# Nanobody design against a bacterial HPt domain-containing protein

Target, a bacterial HPt domain-containing protein: MEAINNLRSLGDEGDDTFLREIITIYLEDTPLRIADLKKSFHDGDKALFTRSAHTIKGSSANVGSSRVRSIAEQIEQRSKVEPIAGLADLIKELDQAYAEASKRLASYQV

Starting nanobody (VHH), numbered sequentially along the chain: QVQLVESGGGLVQPGRSLRLSCAASGYDYEIKYAAWYRQAPGKQRELVASIVSGDLTKYADSVKGRFTISRDNGKNTVYLQMNSLKPEDTAVYYCNVALGAYWGQGTQVTVSS

Predicted starting complex, target first:
Amino acid sequence: MEAINNLRSLGDEGDDTFLREIITIYLEDTPLRIADLKKSFHDGDKALFTRSAHTIKGSSANVGSSRVRSIAEQIEQRSKVEPIAGLADLIKELDQAYAEASKRLASYQV
Amino acid sequence: QVQLVESGGGLVQPGRSLRLSCAASGYDYEIKYAAWYRQAPGKQRELVASIVSGDLTKYADSVKGRFTISRDNGKNTVYLQMNSLKPEDTAVYYCNVALGAYWGQGTQVTVSS
């Protein structure tokens, strides 16, 4: 909630258009980054895997998706120090966390 | 690797203009969100301007009417046109993309006579 309120400080009072567009961008892009994460996991592409997790972490923090951010952080950190093949369960948790976050954020769209 | 490189800063006299650029390399996606922040000595980093899809822009009150944020999708570059510069605009300016995921190293803007 605090992150959402910070985003509202950028707009005119009572005008949520800027906030809604930010949330729309997050909801459009995050599934694509999760797909990149899954593709890079399958292909063994550690660089794309780590970068995809980093992107999800940063964007989730900005829109207040705390569980998605936390899981993405774990994926990123572990991908730097161990083989990515061992991270399949975290990817499943990320999927679930995103599904929950997207339902909550959808209430902010027109 | 994603790298954001700011450029275009410098020392200028009050009333002059500068144009900052932020080139995003290794970022393979359309820049849908971008922002400029600044940090003066001893101050917290503050949002200056932001732009989202559909070219919606927002500005801090202190720069409204003087600064313009823009982007060039073909060059993966974000710009900040800074007109009528004042000494209080002196700061390190940072660009940010992907909703806070990536930050540049900063470029110094100094406005002094």
């Amino acid at each position: 909630m605090e992150a959402i309120n910070n985003l509202r400080s950028l707009g005119d009072e009572g005008d949520d258009t800027f906030l809604r567009e930010i949330i729309t961008i997050y909801l459009e892009d995050t599934p694509l980054r999760i797909a990149d994460l899954k593709k890079s996991f399958h292909d063994g592409d550690k660089a794309l895997f780590t970068r995809s997790a980093h992107t999800i972490k940063g964007s989730s923090a900005n829109v207040g998706s705390s569980r998605v951010r936390s899981i993405a952080e774990q994926i990123e950190q572990r991908s730097k120090v161990e083989p990515i093949a061992g991270l399949a369960d975290l990817i499943k948790e990320l999927d679930q966390a995103y599904a929950e976050a997207s339902k909550r954020l959808a209430s902010y769209q027109v | 690797q994603v790298q954001l490189v700011e450029s275009g800063g410098g020392l200028v006299q009050p009333g002059r203009s500068l144009r900052l650029s932020c080139a995003a390399s290794g970022y393979d996606y359309e820049i849908k969100y971008a922002a400029w922040y600044r940090q003066a000595p001893g101050k917290q980093r503050e949002l200056v301007a932001s732009i989202v899809s559909g070219d919606l822009t927002k500005y801090a009150d202190s720069v409204k009417g003087r600064f313009t944020i823009s982007r060039d999708n073909g060059k993966n570059t974000v710009y900040l046109q800074m007109n009528s510069l004042k000494p209080e605009d002196t700061a390190v300016y940072y660009c940010n993309v992907a909703l806070g995921a990536y930050w540049g190293q900063g470029t110094q803007v100094t406005v002094s006579s």

Every structure here was computed, and every statement about binding was inferred from those structures rather than measured.

## CDR3 and the CDR2 edge

The first variant, G100->D in CDR3, was a poorer predicted binder than the starting design. The glycine had only grazed target N62, whereas the aspartate formed a hydrogen bond to it. That added bond does not explain the decline. Possibly the loop needed the flexibility of glycine, or the charge was costly to shield from water. The starting design remained the baseline.

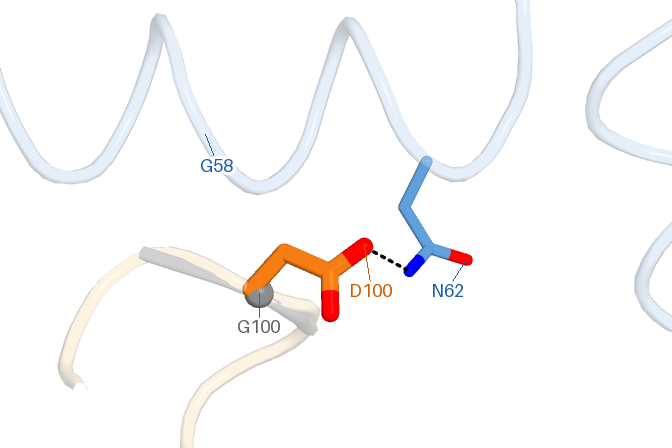
G100->D beside target G58 and N62, with the old side chain in gray, the new one in orange and target residues in blue. Each close-up shows one of several predicted models, with close polar atoms joined by dashes; the text counts only contacts that most of the models share.

With L99->F, also in CDR3, the modelled interface deteriorated. The leucine had rested against target I25, Y26 and S59 while its backbone hydrogen-bonded to N62. Phenylalanine reached I22 and still touched I25, S59 and N62, but lost both Y26 and the backbone bond. Elsewhere, binder D28 gained a salt bridge to target R51, while binder K32 lost its bridge to target E28. The rigid ring probably fitted this hydrophobic patch only by displacing the loop, and leucine was kept.

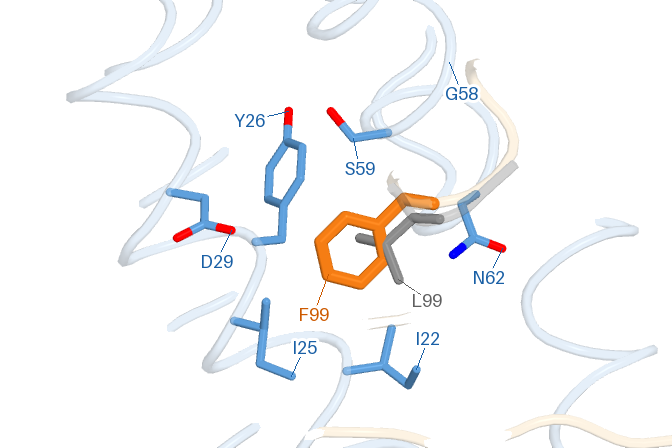
L99->F with target I22, I25, Y26, D29, G58, S59 and N62.

The CDR3 change A101->P was predicted to weaken binding severely. Alanine had lain against target T55 and G58, with a backbone hydrogen bond to H54. The proline variant could not be placed reliably on the target, so its contacts are unknown. Proline lacks an amide hydrogen and restricts the backbone, either of which could have disrupted this close approach to the helix. The change was discarded.

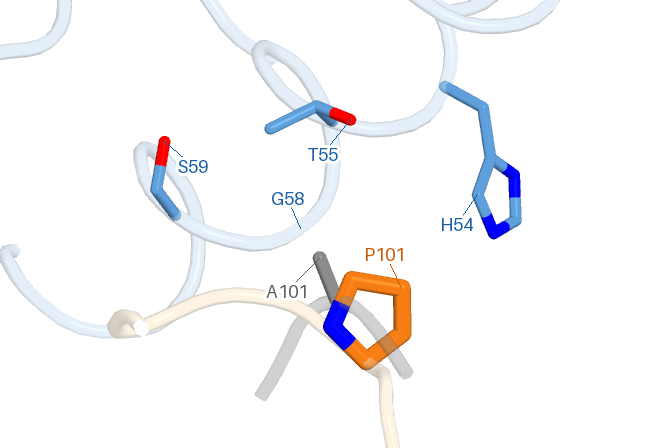
A101->P near target H54, T55, G58 and S59.

In CDR2, K58->N left predicted binding about the same. Lysine had contacted target L10, G11 and F18. The shorter asparagine kept L10 and F18, gave up G11 and hydrogen-bonded to the backbone of L10. Binder Y102 also picked up a bond to the backbone of target R51. The gains and losses seemed to cancel, and the baseline retained lysine.

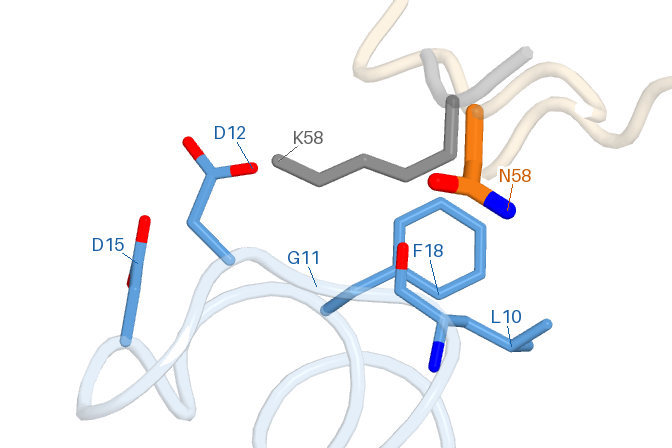
K58->N alongside target L10, G11, D12, D15 and F18.

Back in CDR3, L99->I gave a better predicted binder. Isoleucine preserved the contacts with target I25, Y26 and S59, along with the backbone bond to N62, and added packing against I22. It is the same size as leucine but branches closer to the backbone. That shape apparently let it cover more of the hydrophobic patch without the sacrifices that came with phenylalanine. This variant became the baseline.

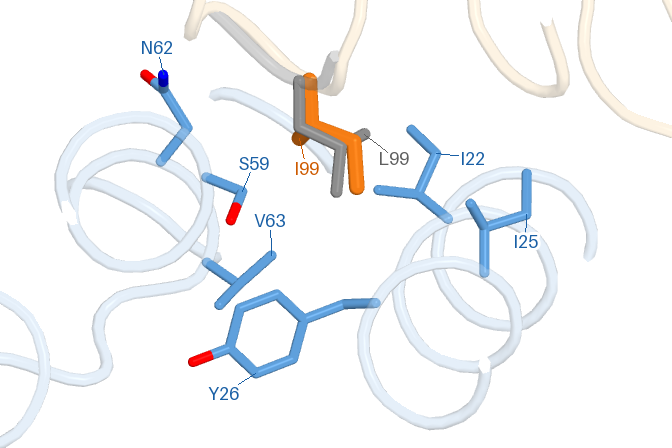
L99->I among target I22, I25, Y26, S59, N62 and V63.

The next variant, I99->T, was predicted to bind far more weakly than this new baseline. Threonine held on to target N62, including the backbone bond, but lost the packing against I22, I25, Y26 and S59. Binder Y33 and V52 made new contacts with target F18 and I22, respectively, while binder V2 left target R51. Threonine branches like isoleucine but is smaller and polar, which suggests that the site needed nonpolar bulk as well as a suitable shape. Isoleucine stayed.

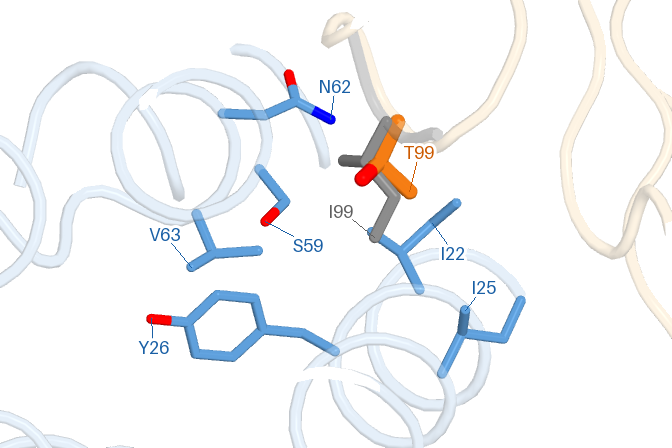
I99->T with target I22, I25, Y26, S59, N62 and V63.

## The rim and centre of the interface

The modelled interface deteriorated sharply with Y29->V in CDR1. Tyrosine had leaned on target R33 and hydrogen-bonded to D36, whereas the valine variant yielded no dependable binding arrangement. A short aliphatic side chain offers neither a broad face for the arginine nor a donor for the aspartate, so the binder plausibly lost an anchor. The change was not kept.

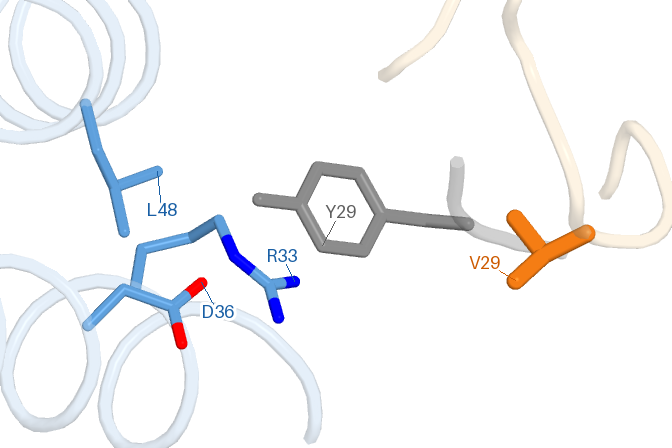
Y29->V near target R33, D36 and L48.

S50->D in CDR2 made little difference to predicted binding. Serine and aspartate both touched target F18, although binder L56 lost contact with target T17 in the variant. The new carboxylate found no polar partner on the target, yet seemed to be tolerated beside the aromatic ring. The baseline kept serine.

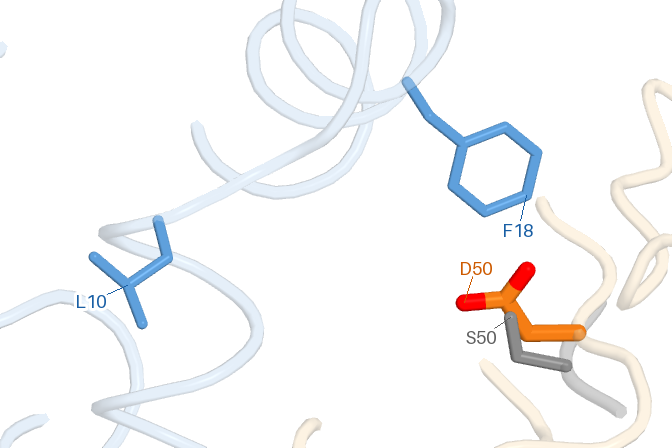
S50->D beside target L10 and F18.

A101->G in CDR3 produced a much poorer predicted binder. In place of alanine's backbone bond to target H54 and its packing on T55 and G58, there was no trustworthy model of the complex. Glycine keeps the amide hydrogen, but removes the methyl group and loosens the backbone. Taken with the proline result, this suggested that the position needed both a small packing group and the backbone geometry that alanine favors. Alanine was retained.

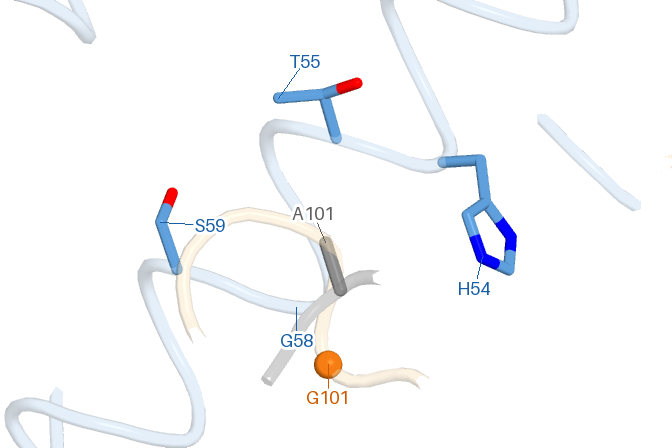
A101->G near target H54, T55, G58 and S59.

Predicted binding was essentially unchanged by K32->R in CDR1. Like lysine, arginine touched target I25 and formed salt bridges with target E28 and D29, though it no longer packed against D29. Binder K58 also gained a salt bridge to target D12. Either long, positive side chain appeared to suit this acidic patch, and lysine remained in the baseline.

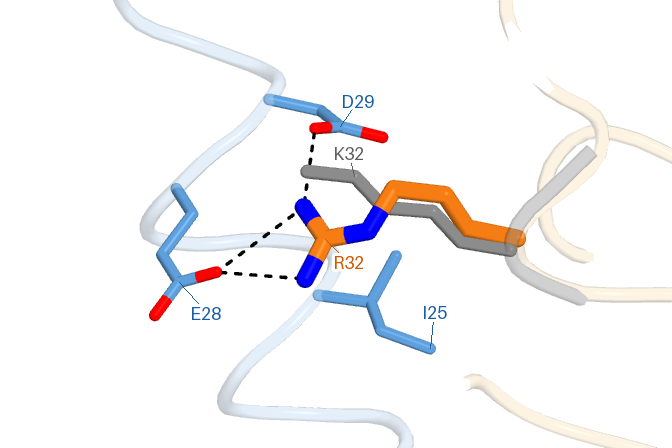
K32->R with target I25, E28 and D29.

Y29->F, which removed only a hydroxyl from CDR1, was predicted to weaken binding. The ring still lay against target R33 and now also touched L48 and R51, but the hydrogen bond to D36 was gone. Binder D28 gained a salt bridge to target R51, while binder L56 and K58 lost target T17 and L10, respectively. The decline was milder than with valine, suggesting that the ring was useful in itself but that extra packing could not replace the bond to D36. The variant was set aside.

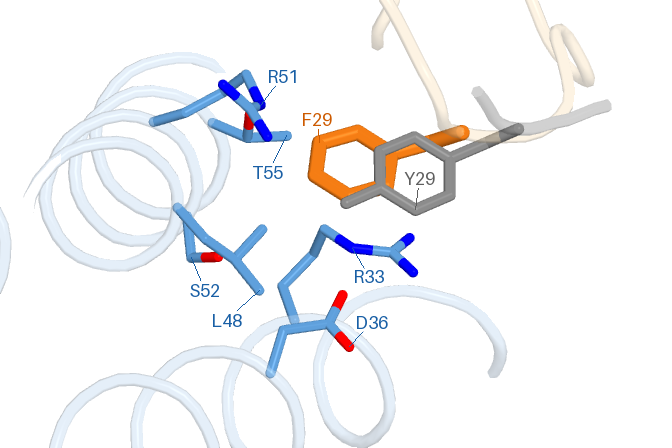
Y29->F among target R33, D36, L48, R51, S52 and T55.

The CDR2 variant V52->I was predicted to bind much more weakly. Isoleucine touched the same target residues as valine: F18, E21 and I25. Binder K58 and K64 gained salt bridges to target D15 and D12, respectively, and binder L56 lost target T17. These contacts do not account for so large a decline. The extra carbon may have crowded a snug site and shifted the nanobody. Valine stayed in place.

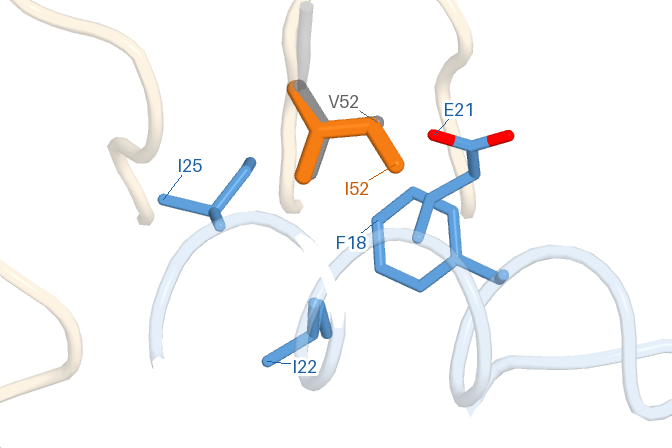
V52->I against target F18, E21, I22 and I25.

For A98->L in CDR3, the modelled interface deteriorated. Alanine had made only marginal contact with target T55 and S59. Leucine reached target I22, I25 and N62, with a backbone bond to N62, all partners that binder I99 had in the baseline. I99 now touched target D29, and the backbone of binder G100 bonded to target S59. In CDR1, Y29 lost its bond to target D36 and K32 its packing on target D29. The larger side chain seemed to rearrange CDR3 at the expense of established contacts, and it was not carried forward.

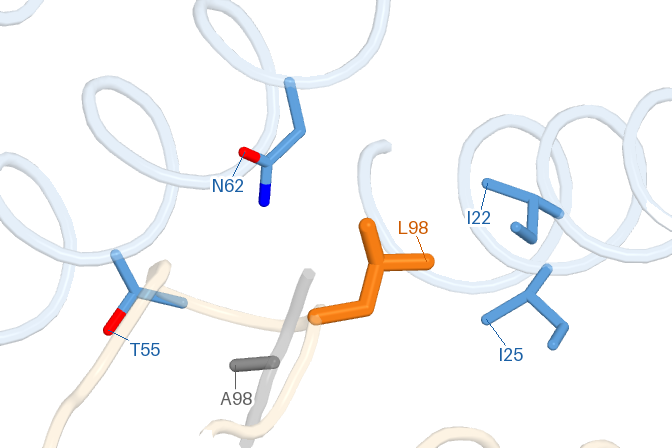
A98->L with target I22, I25, T55 and N62.

Y102->E, further along CDR3, was a far poorer predicted binder. Tyrosine had covered target H54 and T55 and hydrogen-bonded to T55. With glutamate, the prediction did not settle on a credible complex. A flexible, charged side chain was probably no substitute for a broad ring lying on the helix, even with the positive target R51 nearby. The baseline kept tyrosine.

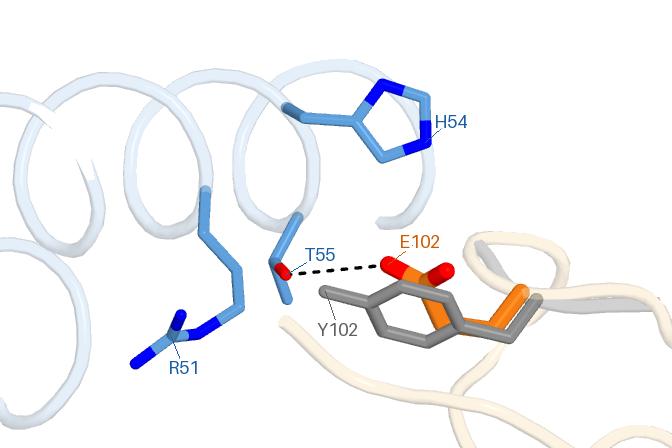
Y102->E near target R51, H54 and T55.

## The CDR2 and CDR1 flanks

K58->N was tried again, now on the baseline carrying I99, and predicted binding held about level. Asparagine once more hydrogen-bonded to the backbone of target L10, and this time preserved all of lysine's packing on L10, G11 and F18. The similar outcome in both backgrounds suggested that a positive charge was not essential here. Lysine was left in place.

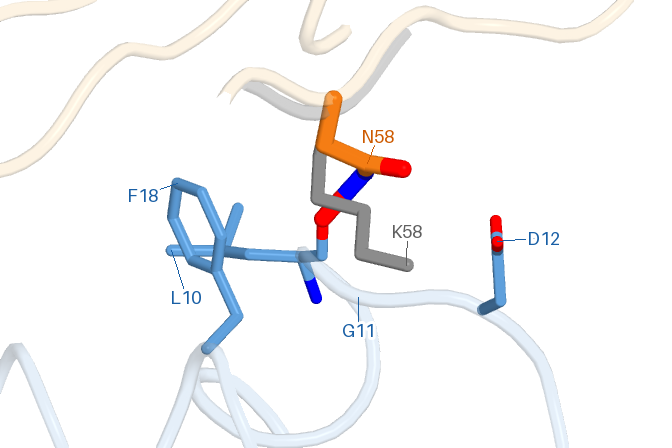
K58->N alongside target L10, G11, D12 and F18.

With Y29->W in CDR1, the nanobody was predicted to bind more tightly. Tryptophan kept both the packing on target R33 and the hydrogen bond to D36, and extended to R51. Binder D28 and K58 gained salt bridges to target R51 and D12, respectively, while binder L56 lost target T17. Each of those salt bridges had also appeared in variants that brought no gain, so they were unlikely to be the whole explanation. More probably, the indole combined a wide aromatic face for the arginines with an NH donor for D36, which phenylalanine lacked. The change was kept.

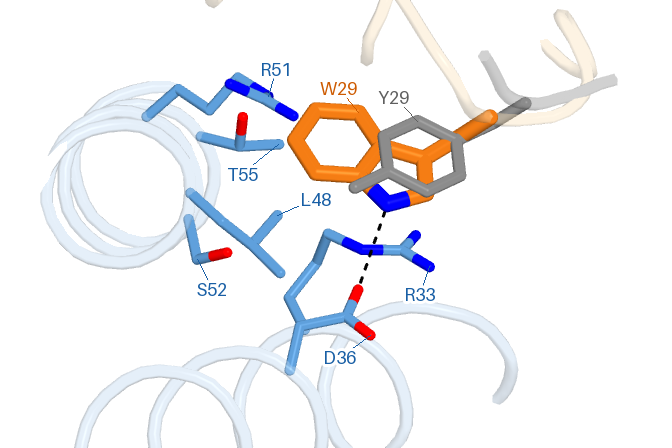
Y29->W among target R33, D36, L48, R51, S52 and T55.

## The resulting design

The best design overall carried L99->I and Y29->W. It was a far better predicted binder than the starting nanobody, and its interface was modelled with confidence.

Its sequence: QVQLVESGGGLVQPGRSLRLSCAASGYDWEIKYAAWYRQAPGKQRELVASIVSGDLTKYADSVKGRFTISRDNGKNTVYLQMNSLKPEDTAVYYCNVAIGAYWGQGTQVTVSS

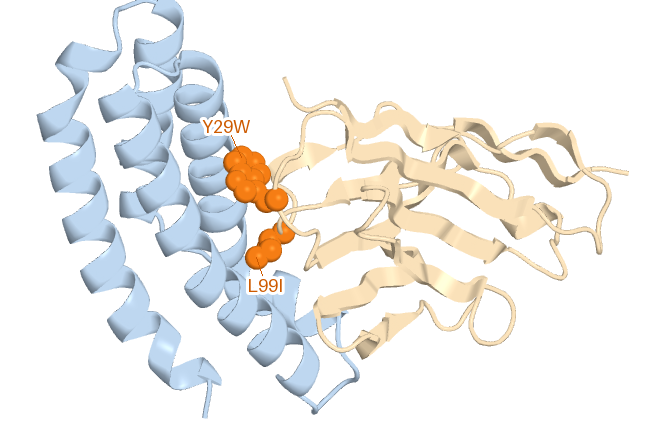
The whole final complex, with the target in pale blue, the binder in pale orange and the side chains that differ from the start as orange spheres.

## What the predictions favored

In CDR3, the predictions favored a medium-sized aliphatic side chain at binder position 99, with isoleucine fitting best against target I22, Y26 and S59 while its backbone bonded to N62. They also favored keeping A98 and G100 small, A101 against target H54 and G58, and the ring of Y102 on target H54 and T55.

In CDR1, binder position 29 did best with a large aromatic side chain able to donate a hydrogen bond, packing on target R33 and R51 and bonding to D36. Position 32 accepted either lysine or arginine opposite target E28 and D29. In CDR2, valine was preferred over isoleucine at position 52, against target F18, E21 and I25. Positions 50 and 58 tolerated the polar replacements tried, without benefit.

The predictions argued against added bulk at binder positions 52 and 98, an aromatic or small polar residue at 99, proline or glycine at 101, acidic residues at 100 and 102, and loss of the donor at 29. They favored changes that extended packing while preserving the existing hydrogen bonds.